# Substitutions in a minibinder against CcmA

The starting design was a 71-residue minibinder that sat against the cell shape determination protein CcmA from Spirochaetota. Its first two strands paired with the target through backbone hydrogen bonds, while their nonpolar side chains met those of the target's strands. Nothing was measured here: every structure and outcome is a computed prediction.

Target sequence: MPTVQKSVIDEDEIDTVLAADIEFSGSIDTPKSLLIKGKVSGSIRCGDDLYIAEKASVSAQIEAVRLVVRGTLAGKVRVSESIQILAGSKVTAELDCADIYIEEGAEKR

Starting binder sequence: GYIILRFDSNFPNGTLRDKDTTLTFTPLPDGTVKIESKDLPPEYRIVIIKPGEPVEFVDKNGNKYIAELIN

Structure prediction before any mutation:
Amino acid sequence: MPTVQKSVIDEDEIDTVLAADIEFSGSIDTPKSLLIKGKVSGSIRCGDDLYIAEKASVSAQIEAVRLVVRGTLAGKVRVSESIQILAGSKVTAELDCADIYIEEGAEKR
Amino acid sequence: GYIILRFDSNFPNGTLRDKDTTLTFTPLPDGTVKIESKDLPPEYRIVIIKPGEPVEFVDKNGNKYIAELIN
């Protein structure tokens, strides 16, 4: 089981949060866990857990260790351990990971 | 390790929070980006990022940042 609870994201357990008001374009490279609540495009390299919140919209080239998606995700994604695509999400991104879980109610194209 | 933020021409508005440090990003008319935080030491409470001139700063928890405007 992943260490992240499927139904609740505890922001206090995540190192870095990009708030709902963010509109980031460019690249982000962090060794720490990252929660995205706003709009991000470009590239993301995360050395830990990456969480894409329900209202977030991400269109990026992504590298992470574990990825949890509740929002909208497009682009190209490489994750070394696991991807969880949760109910309500919309994922059109190309996914490269050995362990991908898609919850009922998620949209994956 | 560093948190590295490279902004392109479509940035920036918004807020980043790392534990109890909050950073607010604001574009300026002259093409630079202002990073503000009341949670940084006095010398870093306002940081101006110019194109091609990366800035390194540290918050009160010892988290290190590199910010660069690539526009």

The binder's first strand and the loop after it ran along the target from K32 back to F24. Its second strand and the next loop followed the target from E23 back to D15. Each step was made on, and compared with, the best design up to that point, called the working design.

## Step 1: I3->P

Binder I3, early in the first strand, rested against target T30 and K32. With proline there, the design was predicted to bind worse. P3 kept only the K32 contact, and neighboring I4 lost its packing with target D29, although binder R17 and K19 gained contacts with target I14 and D15. Proline's constrained backbone probably suited the strand poorly.

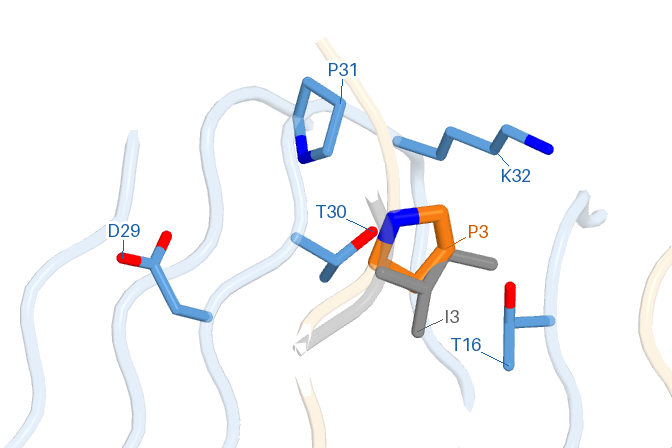
I3->P near target T30 and K32, with the old side chain in gray, the new one in orange and target residues in blue. These views use one predicted model apiece and draw its polar contacts as dashes; only those that persist from model to model count as bonds in the text.

## Step 2: I3->E

Glutamate replaced the same isoleucine beside target T30 and K32. This variant came out far behind in the prediction and could not be placed reliably on the target. A salt bridge to K32 might have seemed possible, but the site apparently preferred a nonpolar side chain.

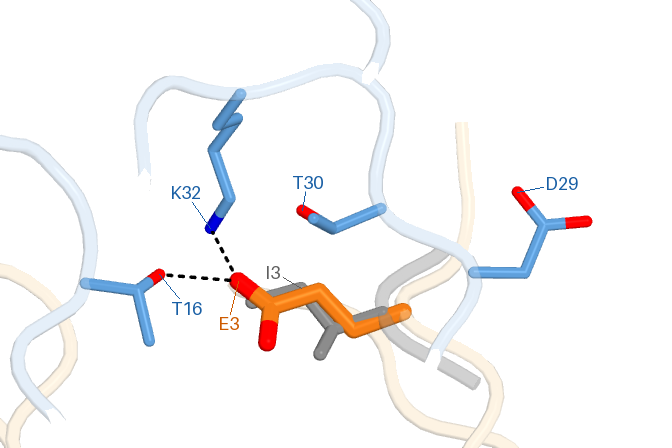
I3->E, shown with target T16, D29, T30 and K32.

## Step 3: L16->N

In the second strand, binder L16 lay against target T16 and L18. Asparagine in its place was strongly disfavored by the calculation, and no dependable binding geometry emerged. Although close to leucine in size, a polar amide was probably a poor partner for the target's leucine.

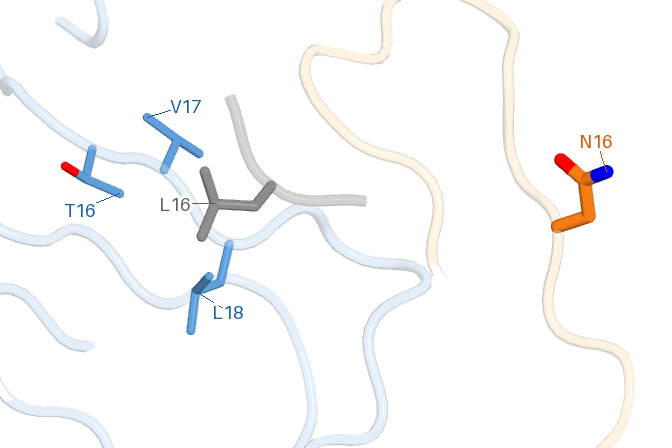
L16->N overlaid on the earlier design's pose, beside target T16, V17 and L18.

## Step 4: D18->H

Binder D18, at the end of the second strand, made a hydrogen bond to target T16 and a salt bridge with target K32. Substituting histidine was predicted to boost binding, and this became the working design. H18 gave up the salt bridge, kept the T16 bond and reached the backbone of target D15, while binder R17 gained a bond to the backbone of target I14. These bonds, or the removal of negative charge near an acidic stretch of the target, may have outweighed the loss.

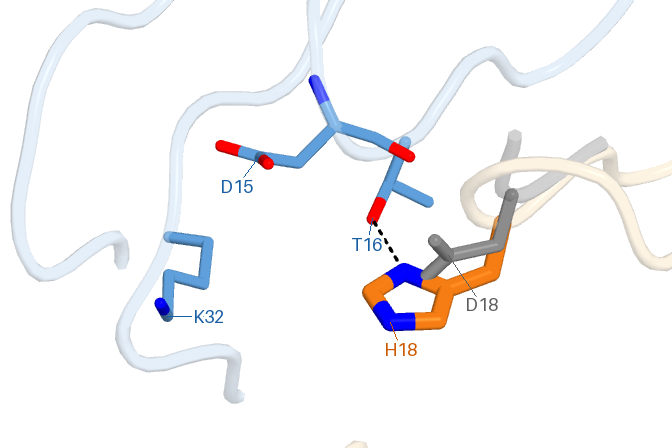
D18->H among target D15, T16 and K32.

## Step 5: H18->Y

The new histidine, bonded to target T16 and the D15 backbone, was exchanged for tyrosine. Predicted binding was much worse, so H18 stayed. Y18 leaned on T16 without those hydrogen bonds, suggesting that a larger ring could not stand in for well-placed polar atoms.

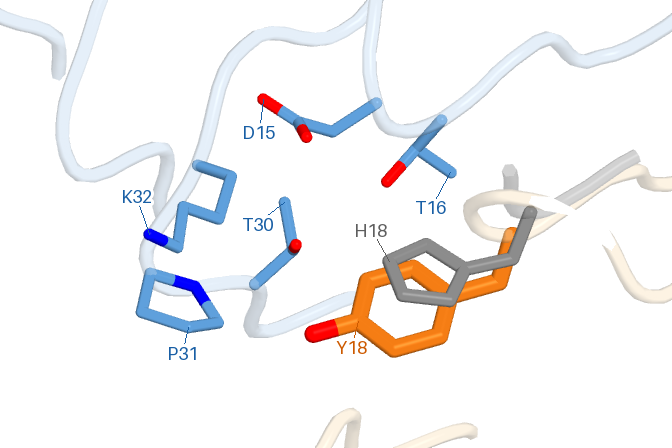
H18->Y with target D15, T16 and T30 to K32.

## Step 6: L16->F

Phenylalanine took the place of binder L16 against target T16 and L18. The substitution was computed to be highly unfavorable and left the binder's placement uncertain. Being nonpolar was evidently not enough, and the rigid ring may have been too bulky for the space.

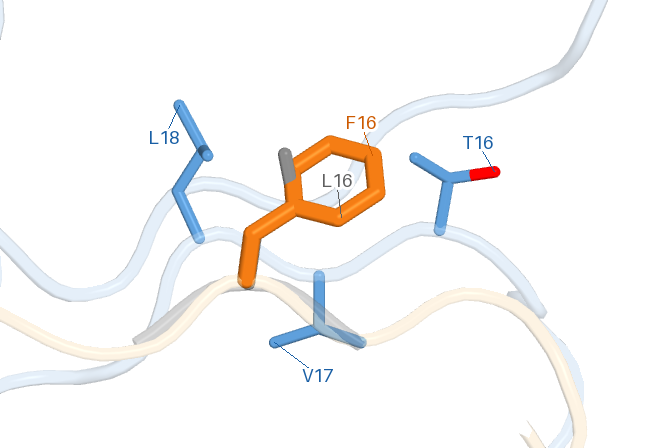
L16->F next to target T16, V17 and L18.

## Step 7: D8->T

Binder D8, in the loop after the first strand, hydrogen-bonded to target S25 and lay against S25 and G26. Threonine made no appreciable difference to the prediction and was not kept. T8 preserved the S25 bonds and added one to that residue's backbone, but lost the G26 contact, perhaps an even trade.

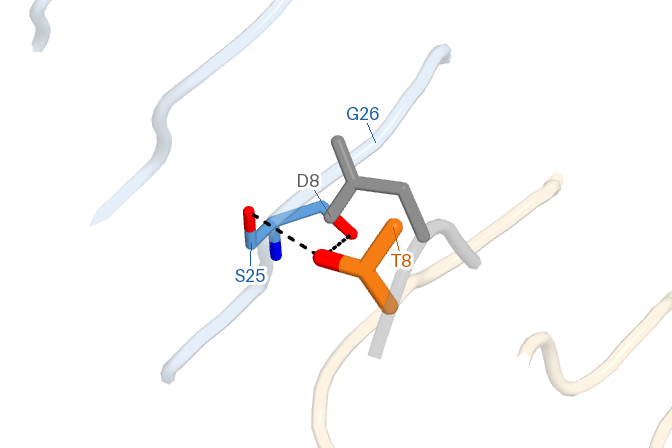
D8->T beside target S25 and G26.

## Step 8: F7->E

Binder F7, a first-strand residue in contact with target F24, became glutamate. This was predicted to diminish binding sharply, and no trustworthy arrangement of the complex remained. The likely cause was the exchange of aromatic packing for a charge against a nonpolar surface.

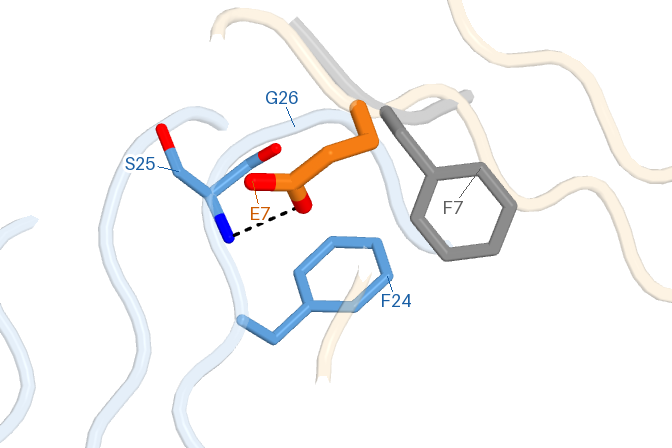
F7->E with target F24, S25 and G26.

## Step 9: I4->E

In the first strand, binder I4 paired its backbone with target D29 and also packed against that residue. The glutamate variant came out behind in the prediction. The backbone bond survived, but E4 brought its negative charge close to that of D29, and the two probably repelled.

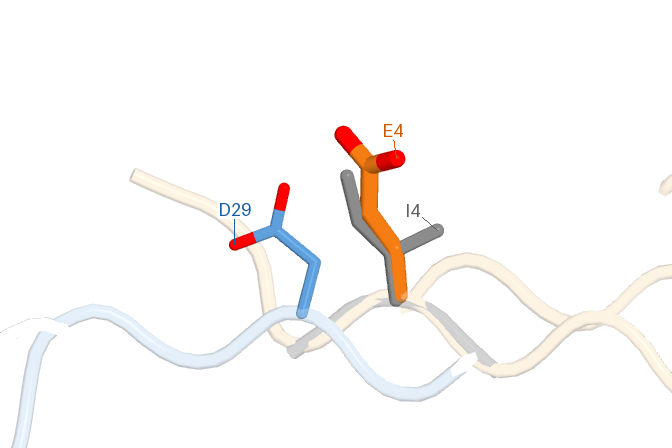
I4->E alongside target D29.

## Step 10: F7->L

Leucine was tried in place of binder F7, the ring touching target F24. The calculation disfavored it heavily. L7 still reached F24, and binder R6 gained packing with target S27, but contacts were lost between binder D8 and target G26 and between binder F25 and target I22. The full ring may have been needed to support the surrounding packing.

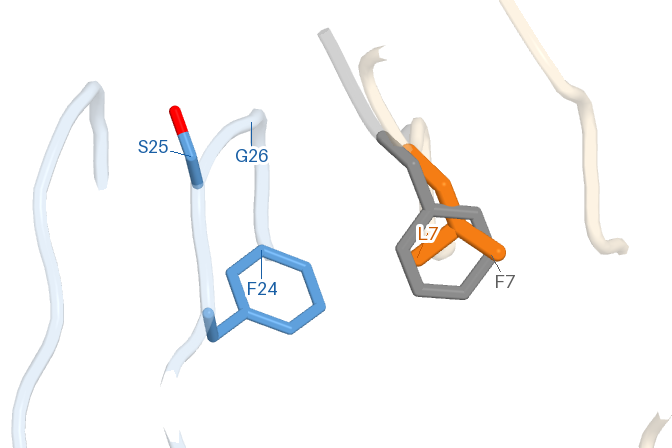
F7->L near target F24, S25 and G26.

## Step 11: L16->D

Aspartate was substituted for binder L16, which sat against target T16 and L18. The design was predicted to bind far worse, with no reliable docked position. Burying a charge there was presumably costly. Together with asparagine and phenylalanine, this pointed to a need for both leucine's shape and its nonpolar character.

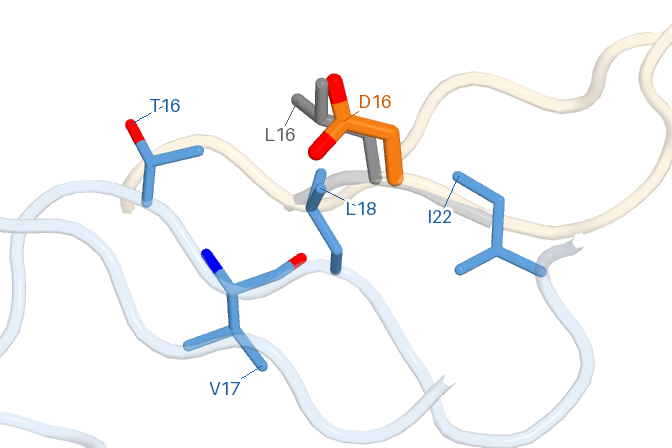
L16->D with target T16, V17, L18 and I22.

## Step 12: R6->W

Binder R6, in the first strand, met target S27 through a backbone hydrogen bond. Tryptophan there fell far behind the working design in the prediction. W6 retained the bond and even added packing against S27, so the contacts did not explain the result.

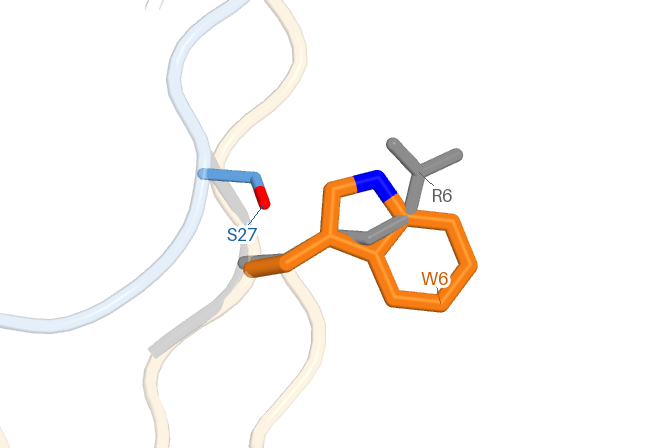
R6->W beside target S27.

## Step 13: I3->L

In the working design, binder I3 now only grazed target T16, D29 and T30. Changing it to leucine was favored by the calculation, and L3 was carried forward with H18. Leucine brushed the same residues and also target I28, while binder H18 lost its bond to the target's D15 backbone. Its different branching may have fitted better near I28, though such light contacts were weak evidence.

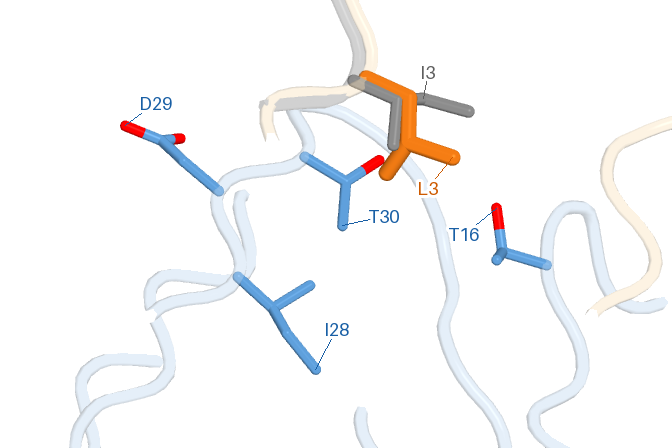
I3->L among target T16, I28, D29 and T30.

## Step 14: P12->V

Binder P12 began the second strand and touched target F24. With valine, the design came out ahead in the prediction, so V12 joined L3 and H18 in the working design. V12 packed against target E23 and formed a backbone hydrogen bond with it. Valine favors strands and has the amide hydrogen that proline lacks, which likely let the pairing extend.

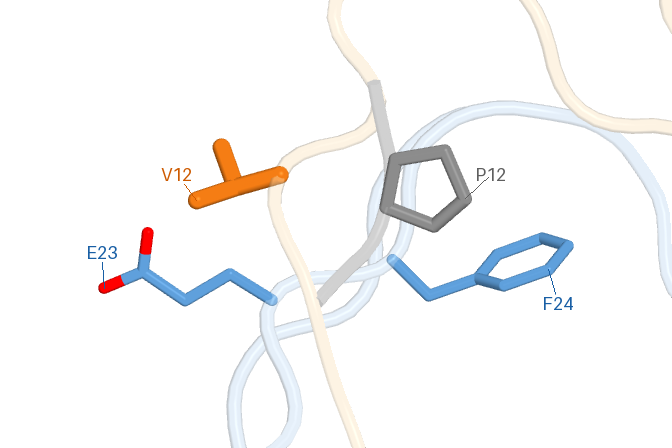
P12->V with target E23 and F24.

## Step 15: I4->T

Threonine replaced binder I4, which lay against target D29 and shared a backbone bond with it. Predicted binding was about the same, and I4 was retained. T4 held the bond but lost the packing, suggesting that this side-chain contact contributed little.

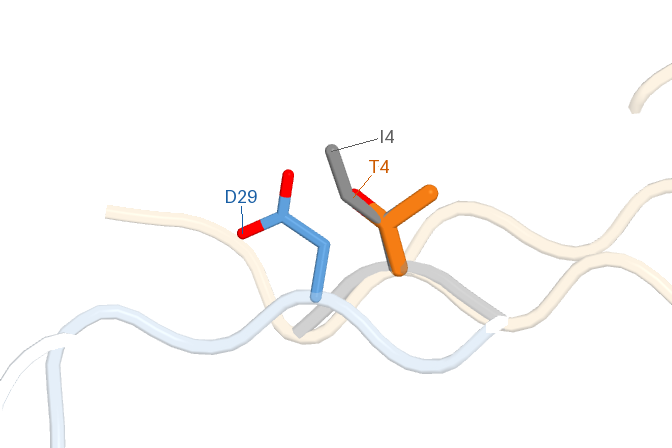
I4->T next to target D29.

## Step 16: I4->V

The same isoleucine opposite target D29 was shortened to valine. The variant came out level in the prediction, leaving the working design unchanged. V4 preserved the backbone bond and the packing, so isoleucine's extra carbon appeared dispensable.

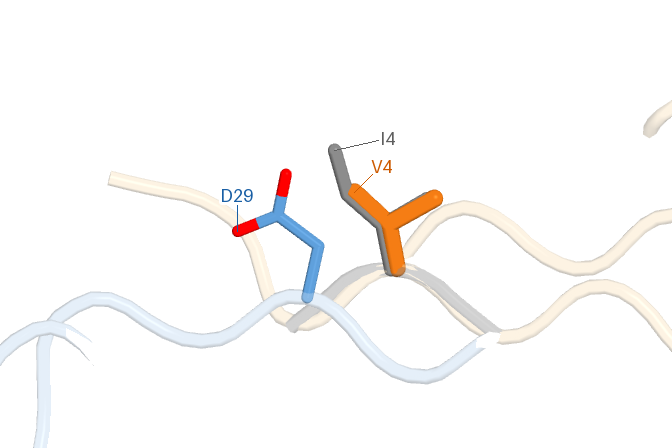
I4->V, shown with target D29.

## Step 17: G14->F

Binder G14, in the second strand, made only faint contact with target D21 and I22. Phenylalanine there was computed to be very unfavorable. The ring reached target I22 and F24, but binder N13 lost its backbone bond to target E23, and binder D8 lost its packing with target S25 and G26. The added bulk probably wedged the paired strands apart.

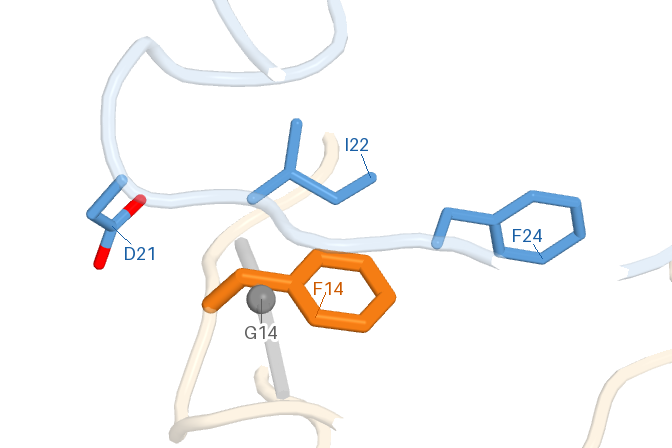
G14->F near target D21, I22 and F24.

## Step 18: L5->T

Binder L5, nestled against target F24 and I28 from the first strand, was changed to threonine. The substitution was predicted to diminish binding greatly. The binder shifted, leaving T5 just within reach of target V17. Binder D8 lost its packing with target G26, and binder K19 its salt bridge with target D15. A shorter, more polar side chain seemingly could not anchor the strand on this nonpolar patch.

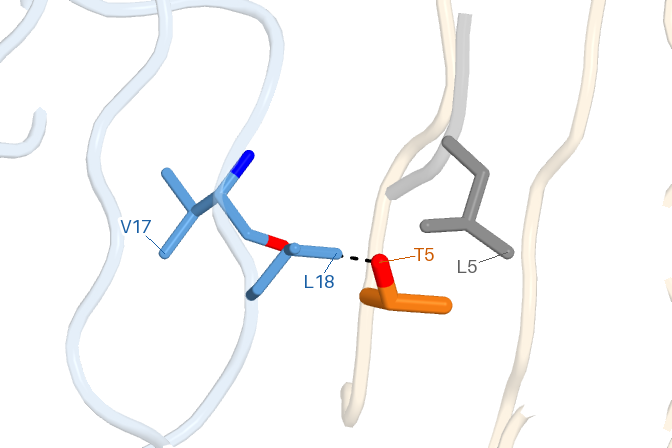
L5->T with target V17 and L18, the earlier binder overlaid on the new pose.

## Step 19: D8->N

Binder D8, by now touching and hydrogen-bonding to both target S25 and G26, became asparagine. This design was predicted to bind worse, and D8 remained. N8 kept the S25 bonds but lost the packing and the bond to the G26 backbone, although binder F11 gained packing and a backbone bond with target S25. Since neutral threonine had been tolerated earlier, altered loop geometry seemed a likelier cause than loss of charge alone.

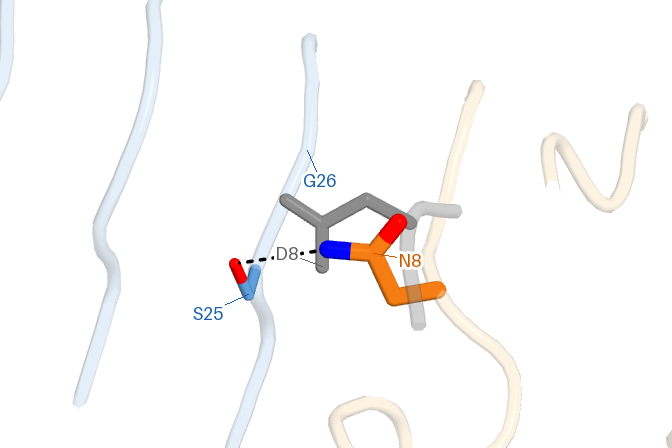
D8->N alongside target S25 and G26.

## The final design: I3->L + P12->V + D18->H

The best design overall was the one from step 14. It was predicted to bind far better than the start, and its interface was modelled with confidence.

Final binder sequence: GYLILRFDSNFVNGTLRHKDTTLTFTPLPDGTVKIESKDLPPEYRIVIIKPGEPVEFVDKNGNKYIAELIN

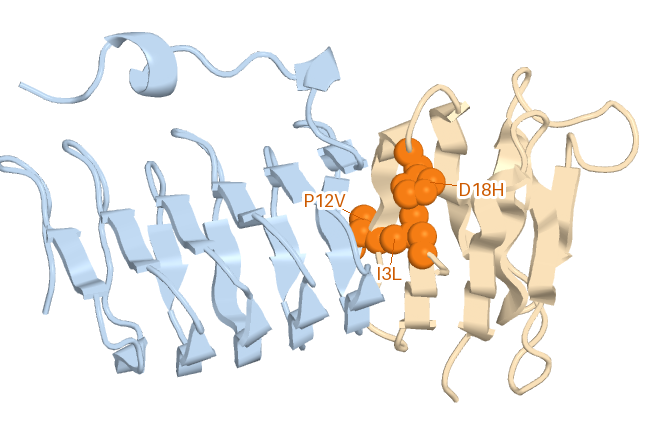
The final complex, with the target pale blue, the binder pale orange and the side chains from I3->L + P12->V + D18->H as orange spheres.

## What this target wants from a binder

The predictions favored uninterrupted backbone pairing along two strands. Binder positions 4, 6 and 8 paired with target D29, S27 and S25. Binder positions 12 and 13 paired with target E23, and binder 15, 17 and 19 with target A19, V17 and D15. Proline came out behind a branched nonpolar residue at both binder positions 3 and 12.

The calculation also favored closely fitted nonpolar side chains over target L18, F24 and I28: leucine at binder positions 5 and 16, and phenylalanine at 7. Every replacement tried at these positions was strongly disfavored, even the nonpolar ones. Elsewhere on the binder, it preferred leucine at 3, valine at 12 and a hydrogen-bonding histidine at 18. Position 4 accepted isoleucine, valine or threonine, and position 8 did better with aspartate or threonine than with asparagine.

The predictions argued against polar or charged groups on the nonpolar patch, glutamate at binder positions 3 and 4, and large aromatics in place of binder R6, G14 or H18. At position 14 in particular, they favored a glycine that left the backbone pairing intact over a ring that added packing at its expense.